Fitting a minibinder to the loops of vasohibin 1

How does a small helical protein grip a surface made mostly of loops? This site on vasohibin 1 mixes exposed backbone, which needs well-aimed hydrogen bonds, with hydrophobic side chains and a helix bearing charged residues. Our binder has 87 residues to meet those demands. All structures and binding effects here are model predictions, so experiments might tell a different story.

The target sequence: PQIPIPSVPTFQPSTPVPERLEAVQRYIRELQYNHTGTQFFEIKKSRPLTGLMDLAKEMTKEALPIKCLEAVILGIYLTNSMTTLERFPISFKTYFSGNYFRHIVLGVNFGGRYGALGMSRREDLMYKAPAFRTLSELVLDYEAAYSRCWHVLKKVKLGQCVSHDPHSVEQIEWKHSVLDVERLGREDFRKELERHARDMRLKIGKGTGPPSPTKDRKKDVSSPQRNQSSPHRRNSRGERRPSGEKKPSEPKAMPDLNGYQIRV

The starting binder: MIFVFRFGRGDKLSRSDIRAIARYLNRFARIIEKGGDYSSDDLEALRDMYRFISSLLKNSGDKLSDEQFYFLQDYLSYIKEILRENQ

Folding the sequences together gives this model.
Amino acid sequence: PQIPIPSVPTFQPSTPVPERLEAVQRYIRELQYNHTGTQFFEIKKSRPLTGLMDLAKEMTKEALPIKCLEAVILGIYLTNSMTTLERFPISFKTYFSGNYFRHIVLGVNFGGRYGALGMSRREDLMYKAPAFRTLSELVLDYEAAYSRCWHVLKKVKLGQCVSHDPHSVEQIEWKHSVLDVERLGREDFRKELERHARDMRLKIGKGTGPPSPTKDRKKDVSSPQRNQSSPHRRNSRGERRPSGEKKPSEPKAMPDLNGYQIRV
Amino acid sequence: MIFVFRFGRGDKLSRSDIRAIARYLNRFARIIEKGGDYSSDDLEALRDMYRFISSLLKNSGDKLSDEQFYFLQDYLSYIKEILRENQ
Repeated sequence: PQIPIPSVPTFQPSTPVPERLEAVQRYIRELQYNHTGTQFFEIKKSRPLTGLMDLAKEMTKEALPIKCLEAVILGIYLTNSMTTLERFPISFKTYFSGNYFRHIVLGVNFGGRYGALGMSRREDLMYKAPAFRTLSELVLDYEAAYSRCWHVLKKVKLGQCVSHDPHSVEQIEWKHSVLDVERLGREDFRKELERHARDMRLKIGKGTGPPSPTKDRKKDVSSPQRNQSSPHRRNSRGERRPSGEKKPSEPKAMPDLNGYQIRV
Repeated sequence: MIFVFRFGRGDKLSRSDIRAIARYLNRFARIIEKGGDYSSDDLEALRDMYRFISSLLKNSGDKLSDEQFYFLQDYLSYIKEILRENQ
């Protein structure tokens, strides 16, 4: 009667990064989405990265069901060795039927293309292959996914690139850009998104982040320089309560009602 | 119903049992979210859960705290009711 423990993916140096990302996402799915209305792991987002990475290692050993924030922490942990891949959190705040919902995914950039790792009840709100040419196109894809389930995207928060050093004492910057989607309007929303992308490129280029990826650099040769840093703003709507938490942090059963999650 | 079935470091249950309980309760929550119209696969999963939890209470009940024991008993009763209503 035992459910198998999912195997933590490991990679040969020759495995292309996109294939590694698919394997990481497959692992996250195998842990299963946590429908119970509570979390098995306590995550304090302000912890130093090294502490969050210790927690991620624990998650792989316990192999209990997870929600979206656990998946972001795991995604960082499982991609630390991929120095040619940049990882940055993307948080969404949405509105549906009288209530607000929060969700988070781990944005990635490989070779100038954007994608994401994540965990959600909805397939279109989690994994995205690194195929989007701009950060705006990635985020607008999530907005469209939210629209299909009648959520209105209210805010997007974008973090800075996360260090690849699993022992770093720095904290993750979760809110480098905080975009109020409705106040900005469509054009400014796109501009702010592209400004965030430029900010990330500038930080990497200034030597505060990892250097160019000499080991996995297959794609660097073909990558165009990102000279088109254009600030953008964003617009969207959202999905029902993905997870994370609903402020109350009470050990109450279900997040509030929204018909979508209250069914339980 | 809040999942307050916490697994402490001093639990006498094996980690394998803890994982199985957590996954079955997660499957139960997912099935119940439907609110009705359970498929035959859903009902069979509930029967599997009932058998597993019943066996756990019988064979390993002394490894559970009183709170854990009564919590799992309540789940058995709930599952049994659903199965009876959906014969």

The binder meets the target mainly through its first helix. Each mutant is compared with the parent sequence, meaning the best design so far.

Does Arg23→Ile + Arg30→Ala do anything to binding? Yes, it is predicted to strengthen it, and this becomes the parent sequence. In the first helix, Ile23 still rests against the target's Ile3 but gives up a hydrogen bond to its Ala63 backbone, while Ala30 keeps touching the target's His35. The binder shifts, and its Arg19 gains hydrogen bonds to the backbone of target Pro4 and Ala63. That may explain the gain, though neither substitution can claim it alone.

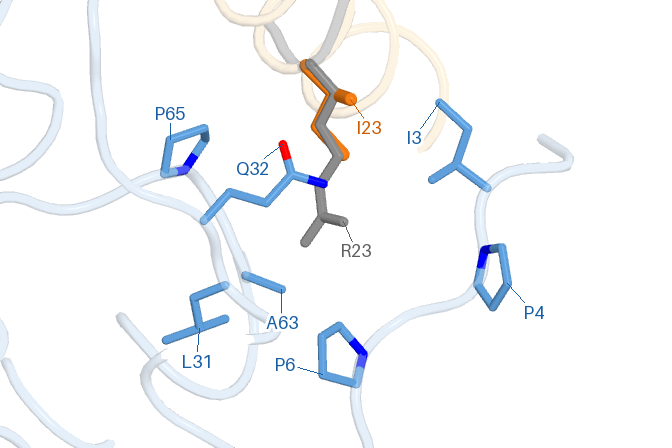
Arg23→Ile near target Ile3 and Ala63, with the old side chain gray, the new one orange and target residues blue. The close-ups each come from a single predicted structure, whose polar contacts are dashed; some don't hold up in repeat predictions, and the text doesn't count them.

Should we expect Asn26→Ala + Glu33→Arg + Lys80→Arg to boost binding? No, a decline is predicted. The binder's Asn26 hydrogen-bonds to the backbone of target Tyr33 and His35, which alanine's methyl group cannot do. Arg33 replaces a salt bridge to the target's Arg121 with a clash of like charges. Either could hurt, whereas position 80, in the third helix, makes no lasting contact.

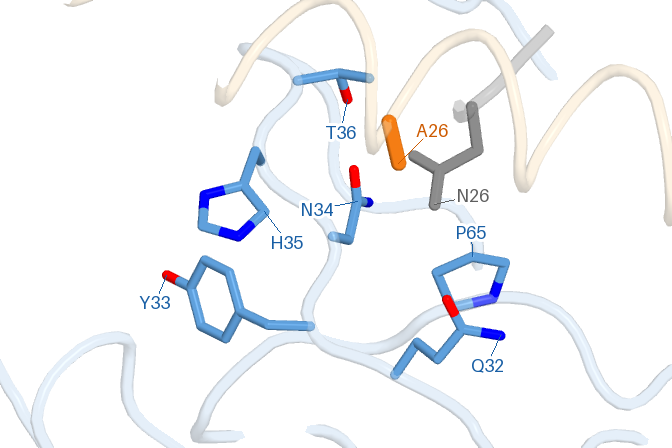
Asn26→Ala beside target Tyr33, Asn34 and His35.

Is Arg9→Tyr + Leu25→Ala + Ala29→Val an upgrade or a downgrade? Neither, as modelled, so the parent sequence stays. Binder loop position 9 loses its salt bridges to target Glu58 and Glu62, suggesting they are dispensable. Leu25 only grazed the target, and Val29 keeps contact with target His35 while losing Thr36.

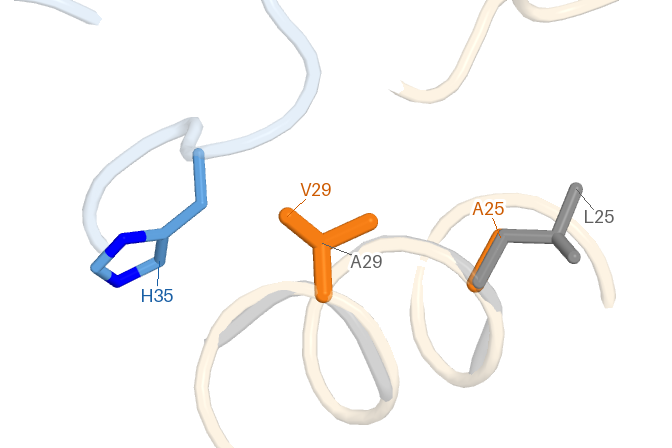
Ala29→Val + Leu25→Ala near target His35, with the old binder laid onto the new pose.

What verdict does Arg9→Lys + Ile23→Arg + Ala30→Arg earn? Unfavourable, with predicted binding down. Lys9 has no stable contact, and the restored Arg23 regains its bond to target Ala63. However, the binder's Arg19 loses its bonds to target Pro4 and Ala63, and its Tyr24 leaves target Ile3. Arg19's backbone bonds may be worth more than Arg23's.

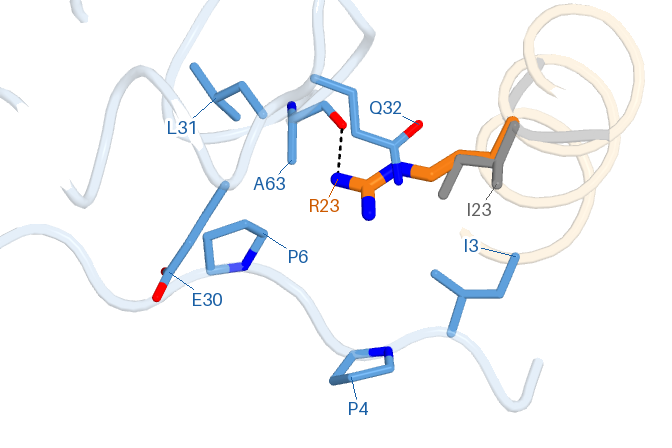
Ile23→Arg near target Ile3, Pro4 and Ala63, with the old binder laid onto the new pose.

Should Tyr24→Ala + Asn26→Leu go into an affinity-maturation round? No, predicted binding falls sharply, and the model cannot place the binder reliably. In the parent sequence, Tyr24 leans on the target's Ile3. Leucine is close to asparagine in size but cannot hydrogen-bond to the target backbone, making position 26 a plausible culprit.

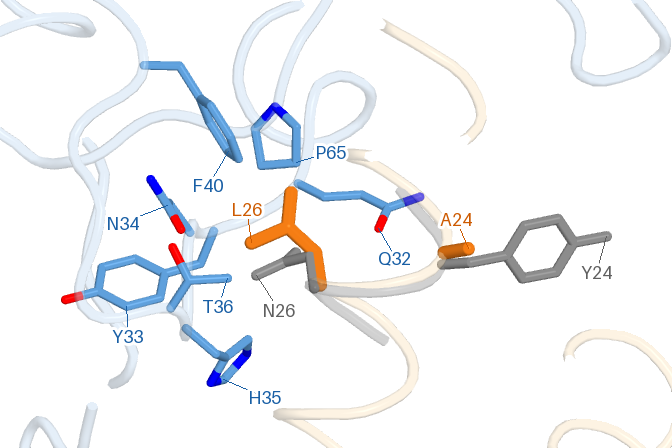
Asn26→Leu + Tyr24→Ala laid onto the parent's pose, with target Tyr33, His35 and Pro65.

Does Ile2→Asn + Arg9→Glu + Ala30→Gln change binding at all? Not really, the prediction is neutral, and we keep the parent sequence. Gln30 touches the target's His35 as alanine did, and binder loop position 2 stays out of contact. Even reversing the charge at position 9 is tolerated, again suggesting that its salt bridges matter little.

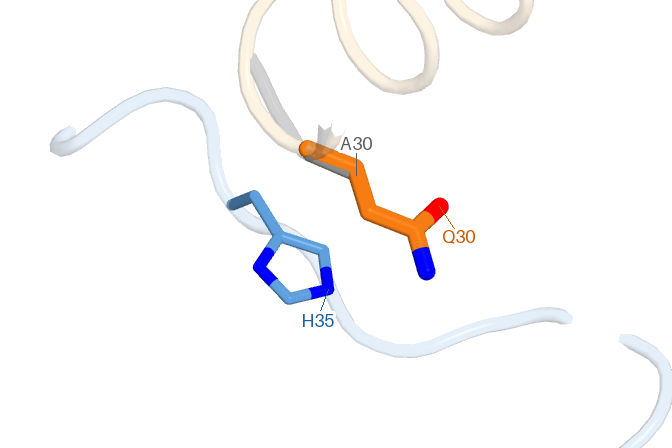
Ala30→Gln beside target His35, with the old binder laid onto the new pose.

Is a boost likely from Arg9→Lys + Arg19→Glu + Ile23→Val? No, expect a steep decline, with no trustworthy pose. The binder's Arg19 was hydrogen-bonding to the backbone of target Ile3, Pro4 and Ala63. Glutamate cannot donate hydrogen bonds to backbone carbonyls, so it is the leading suspect, though Val23 also offers less surface to target Ile3.

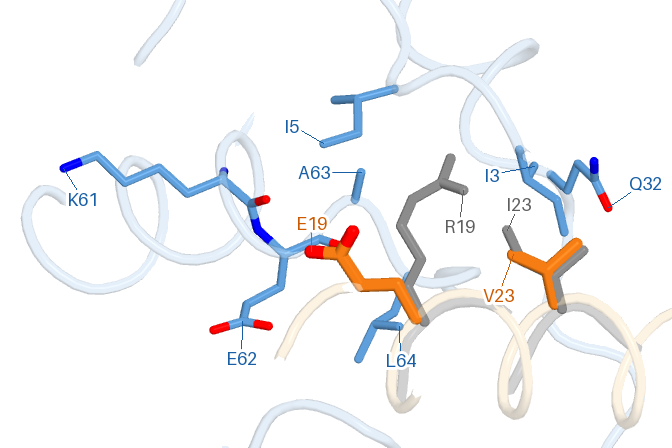
Arg19→Glu + Ile23→Val laid onto the parent's pose, with target Ile3, Glu62 and Ala63.

For binding, is Arg19→Lys a step up or down? A large step down in the prediction. Lysine bonds to the target's Glu62 backbone and touches Leu64, but loses the bonds to target Ile3, Pro4 and Ala63 and the packing against Ile5. Charge alone appears insufficient. Arginine's broad guanidinium group can bridge several carbonyls in a way that lysine's single amine probably cannot.

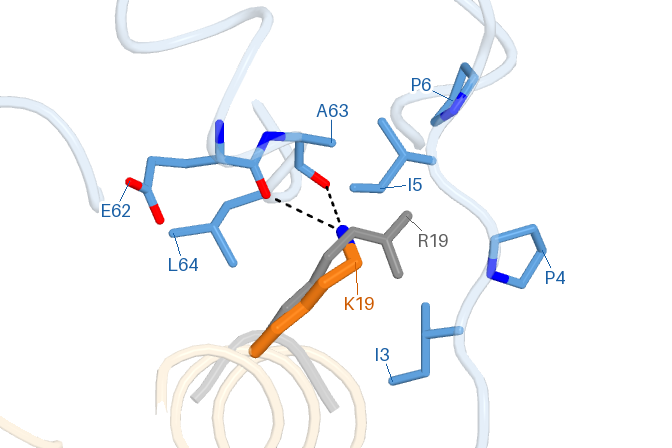
Arg19→Lys among target Pro4, Ile5, Glu62 and Ala63.

What is the verdict on Arg19→Leu + Ala29→Glu? Unfavourable, as computed binding drops. Glu29 preserves alanine's contacts with target His35 and Thr36. Leu19 touches only the target's Ile3, and hydrophobic contact there seems a poor exchange for the backbone bonds.

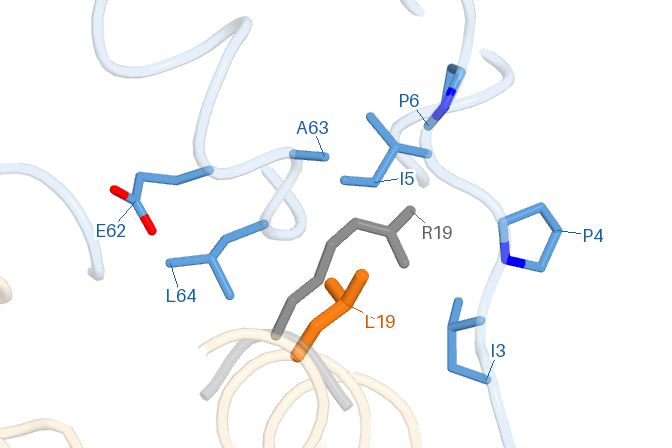
Arg19→Leu near target Ile3, Pro4 and Ala63.

Does Ile18→Arg belong in a maturation round? Yes, it is predicted to boost binding and joins the parent sequence. This first-helix position had no lasting contact and now forms a salt bridge with the target's Glu62. As the pose adjusts, the binder's Arg15 also reaches target Glu58 and Lys61. Extra positive charge appears to suit this acidic patch.

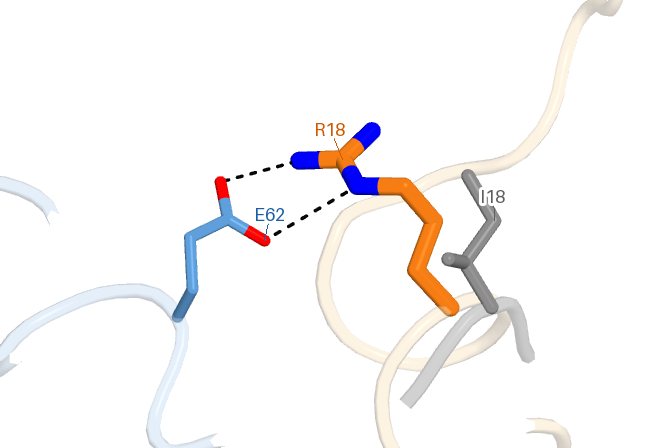
Ile18→Arg beside target Glu62.

Does Arg18→Tyr + Ile23→Pro affect binding? Yes, it greatly weakens predicted binding and leaves the pose uncertain. Tyrosine cannot form the salt bridge to target Glu62. Proline lacks the backbone NH that a helix needs, so it may distort the segment facing target Ile3.

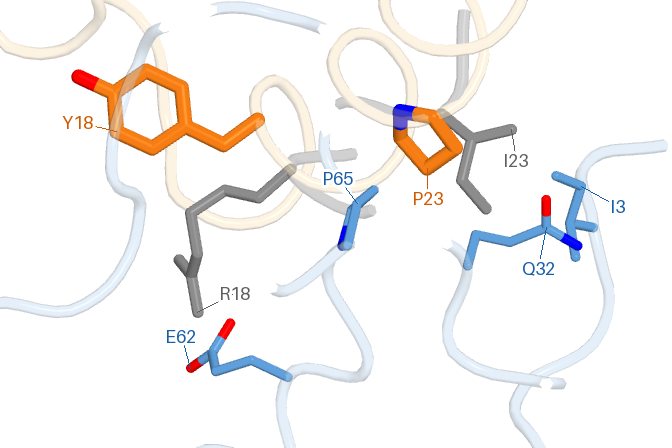
Ile23→Pro + Arg18→Tyr with target Ile3 and Glu62.

Should we expect more from Arg15→Trp + Arg19→Met? No, expect far weaker binding, with no dependable placement. Tryptophan cannot replace Arg15's salt bridges to target Glu58 and Glu62, and methionine has arginine's flexibility without its hydrogen-bond donors. Their separate costs are unknown.

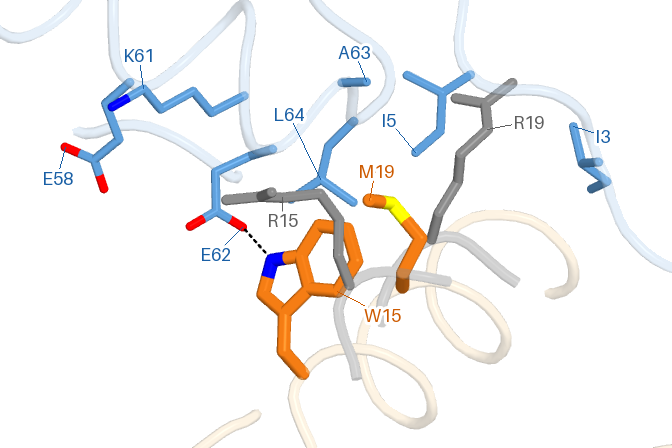
Arg19→Met + Arg15→Trp with target Ile5, Glu58, Glu62 and Ala63.

Is Ala20→Arg an upgrade or a downgrade? A sideways move in the model, so it is set aside. The longer side chain lies against the target's Ile3, which alanine only brushed, but Phe52 in the binder's second helix loses target Pro1. The two effects may cancel.

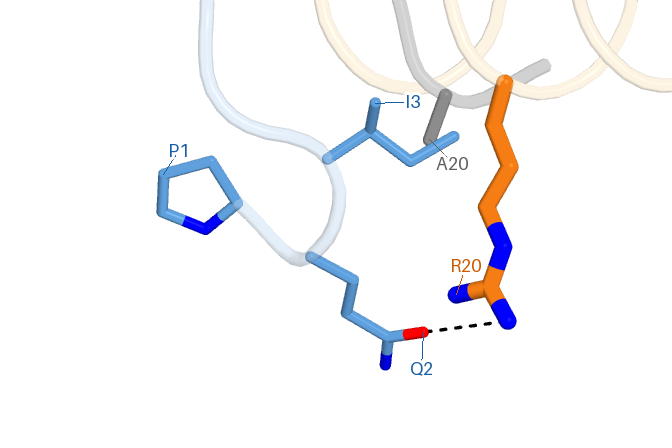
Ala20→Arg near target Pro1, Gln2 and Ile3.

What verdict goes to Ala20→Ile + Ile23→Asn? Neutral, with predicted binding flat and the parent sequence unchanged. Ile20 finds no lasting partner, while Asn23 still sits against the target's Ile3. Position 23 apparently need not be hydrophobic, and modest size may count for more.

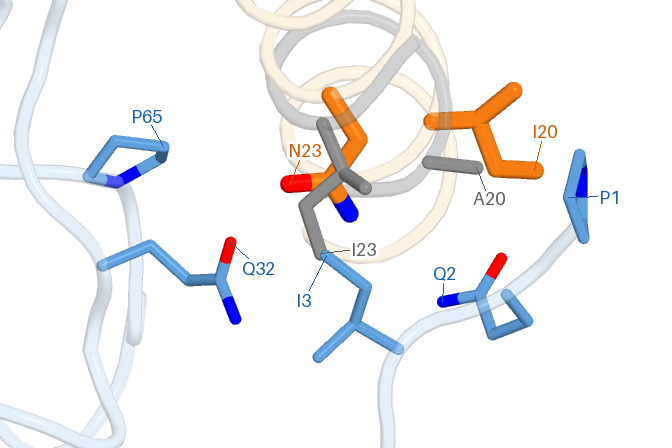
Ile23→Asn + Ala20→Ile near target Ile3 and Pro65.

Should Arg9→Glu + Asp11→Ser + Ile23→Arg go forward? No, it is predicted to undermine binding. Neither loop position holds the target before or after. Arg23 bonds to the backbone of target Pro4 and Ala63, while the binder's Arg19 trades target Ile3 and Pro4 for Lys61 and Glu62. The two arginines may be competing for the same carbonyls.

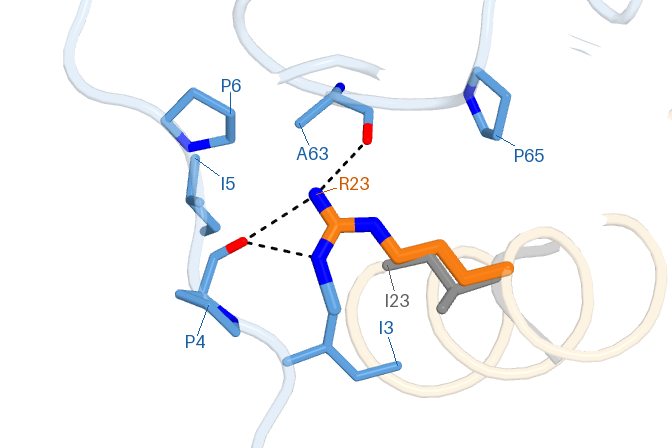
Ile23→Arg near target Pro4 and Ala63, with the old binder laid onto the new pose.

Does Ala20→Arg + Ala30→Glu + Phe71→Ser do anything to binding? Yes, it greatly strengthens predicted binding and becomes the parent sequence. Arg20 meets the target's Ile3, Glu30 stays against its His35, and position 71 in the third helix remains out of contact. Arg20 alone was neutral, which points to the other substitutions or the combination. The contacts do not explain a gain this large, especially as a few polar ones disappear.

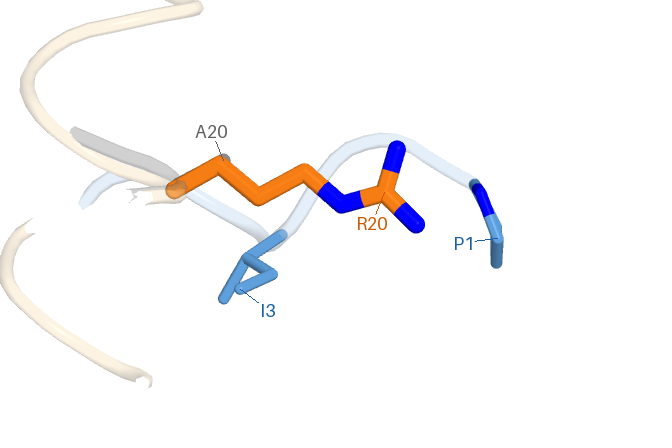
Ala20→Arg beside target Pro1 and Ile3.

Should we expect a boost from Phe3→Tyr + Glu30→Asp + Glu33→Ala? No, the model predicts a decline. Binder loop position 3 loses only a glancing contact, and Asp30 still touches target His35. Ala33 touches target Tyr260 but surrenders the hydrogen bond to His35 and the salt bridge to Arg121, the likeliest cost.

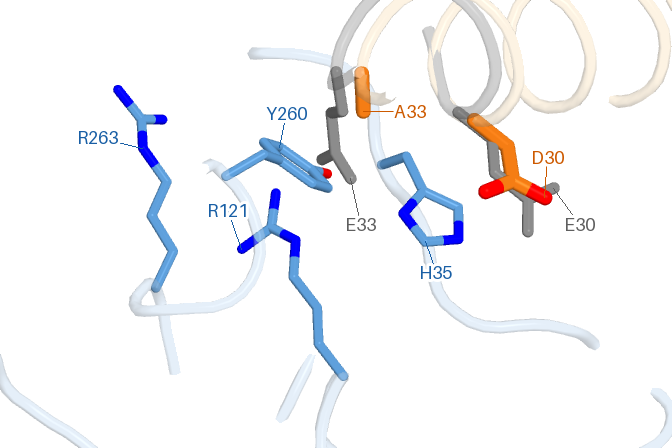
Glu33→Ala + Glu30→Asp with target His35, Arg121, Tyr260 and Arg263.

The best design therefore carries Ile18→Arg + Ala20→Arg + Arg23→Ile + Arg30→Glu + Phe71→Ser. It is predicted to bind far better than the start, with a confidently modelled interface.

Its sequence: MIFVFRFGRGDKLSRSDRRRIAIYLNRFAEIIEKGGDYSSDDLEALRDMYRFISSLLKNSGDKLSDEQFYSLQDYLSYIKEILRENQ

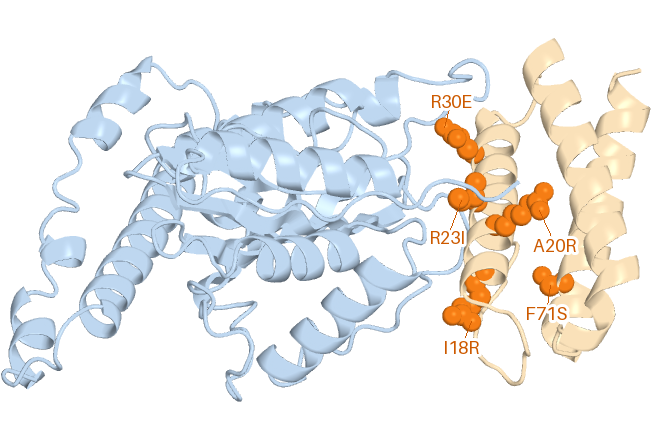
The final complex, with the target pale blue, the binder pale orange and side chains that differ from the start as orange spheres.

So what does this target want? The predictions favor a helix with arginine at binder position 19, bonding to the backbone of target Pro4 and Ala63, and arginines at 15 and 18 facing the target's Glu58 and Glu62 patch. Further along, they favor the binder's Asn26 for the backbone of target Tyr33 and His35, and its Glu33 for target His35 and Arg121, although these two were only changed alongside other positions. The binder's Phe7 and Ala22 cover target Phe40 but were never varied.

Binder position 23 takes a medium side chain such as isoleucine against target Ile3, and the best design puts glutamate at 30 against target His35. Binder positions 9 and 20 look forgiving. The predictions argue against replacing the binder's Arg19, even with lysine, putting arginine or proline at 23, removing the amide at 26, or aiming a positive charge at the target's Arg121.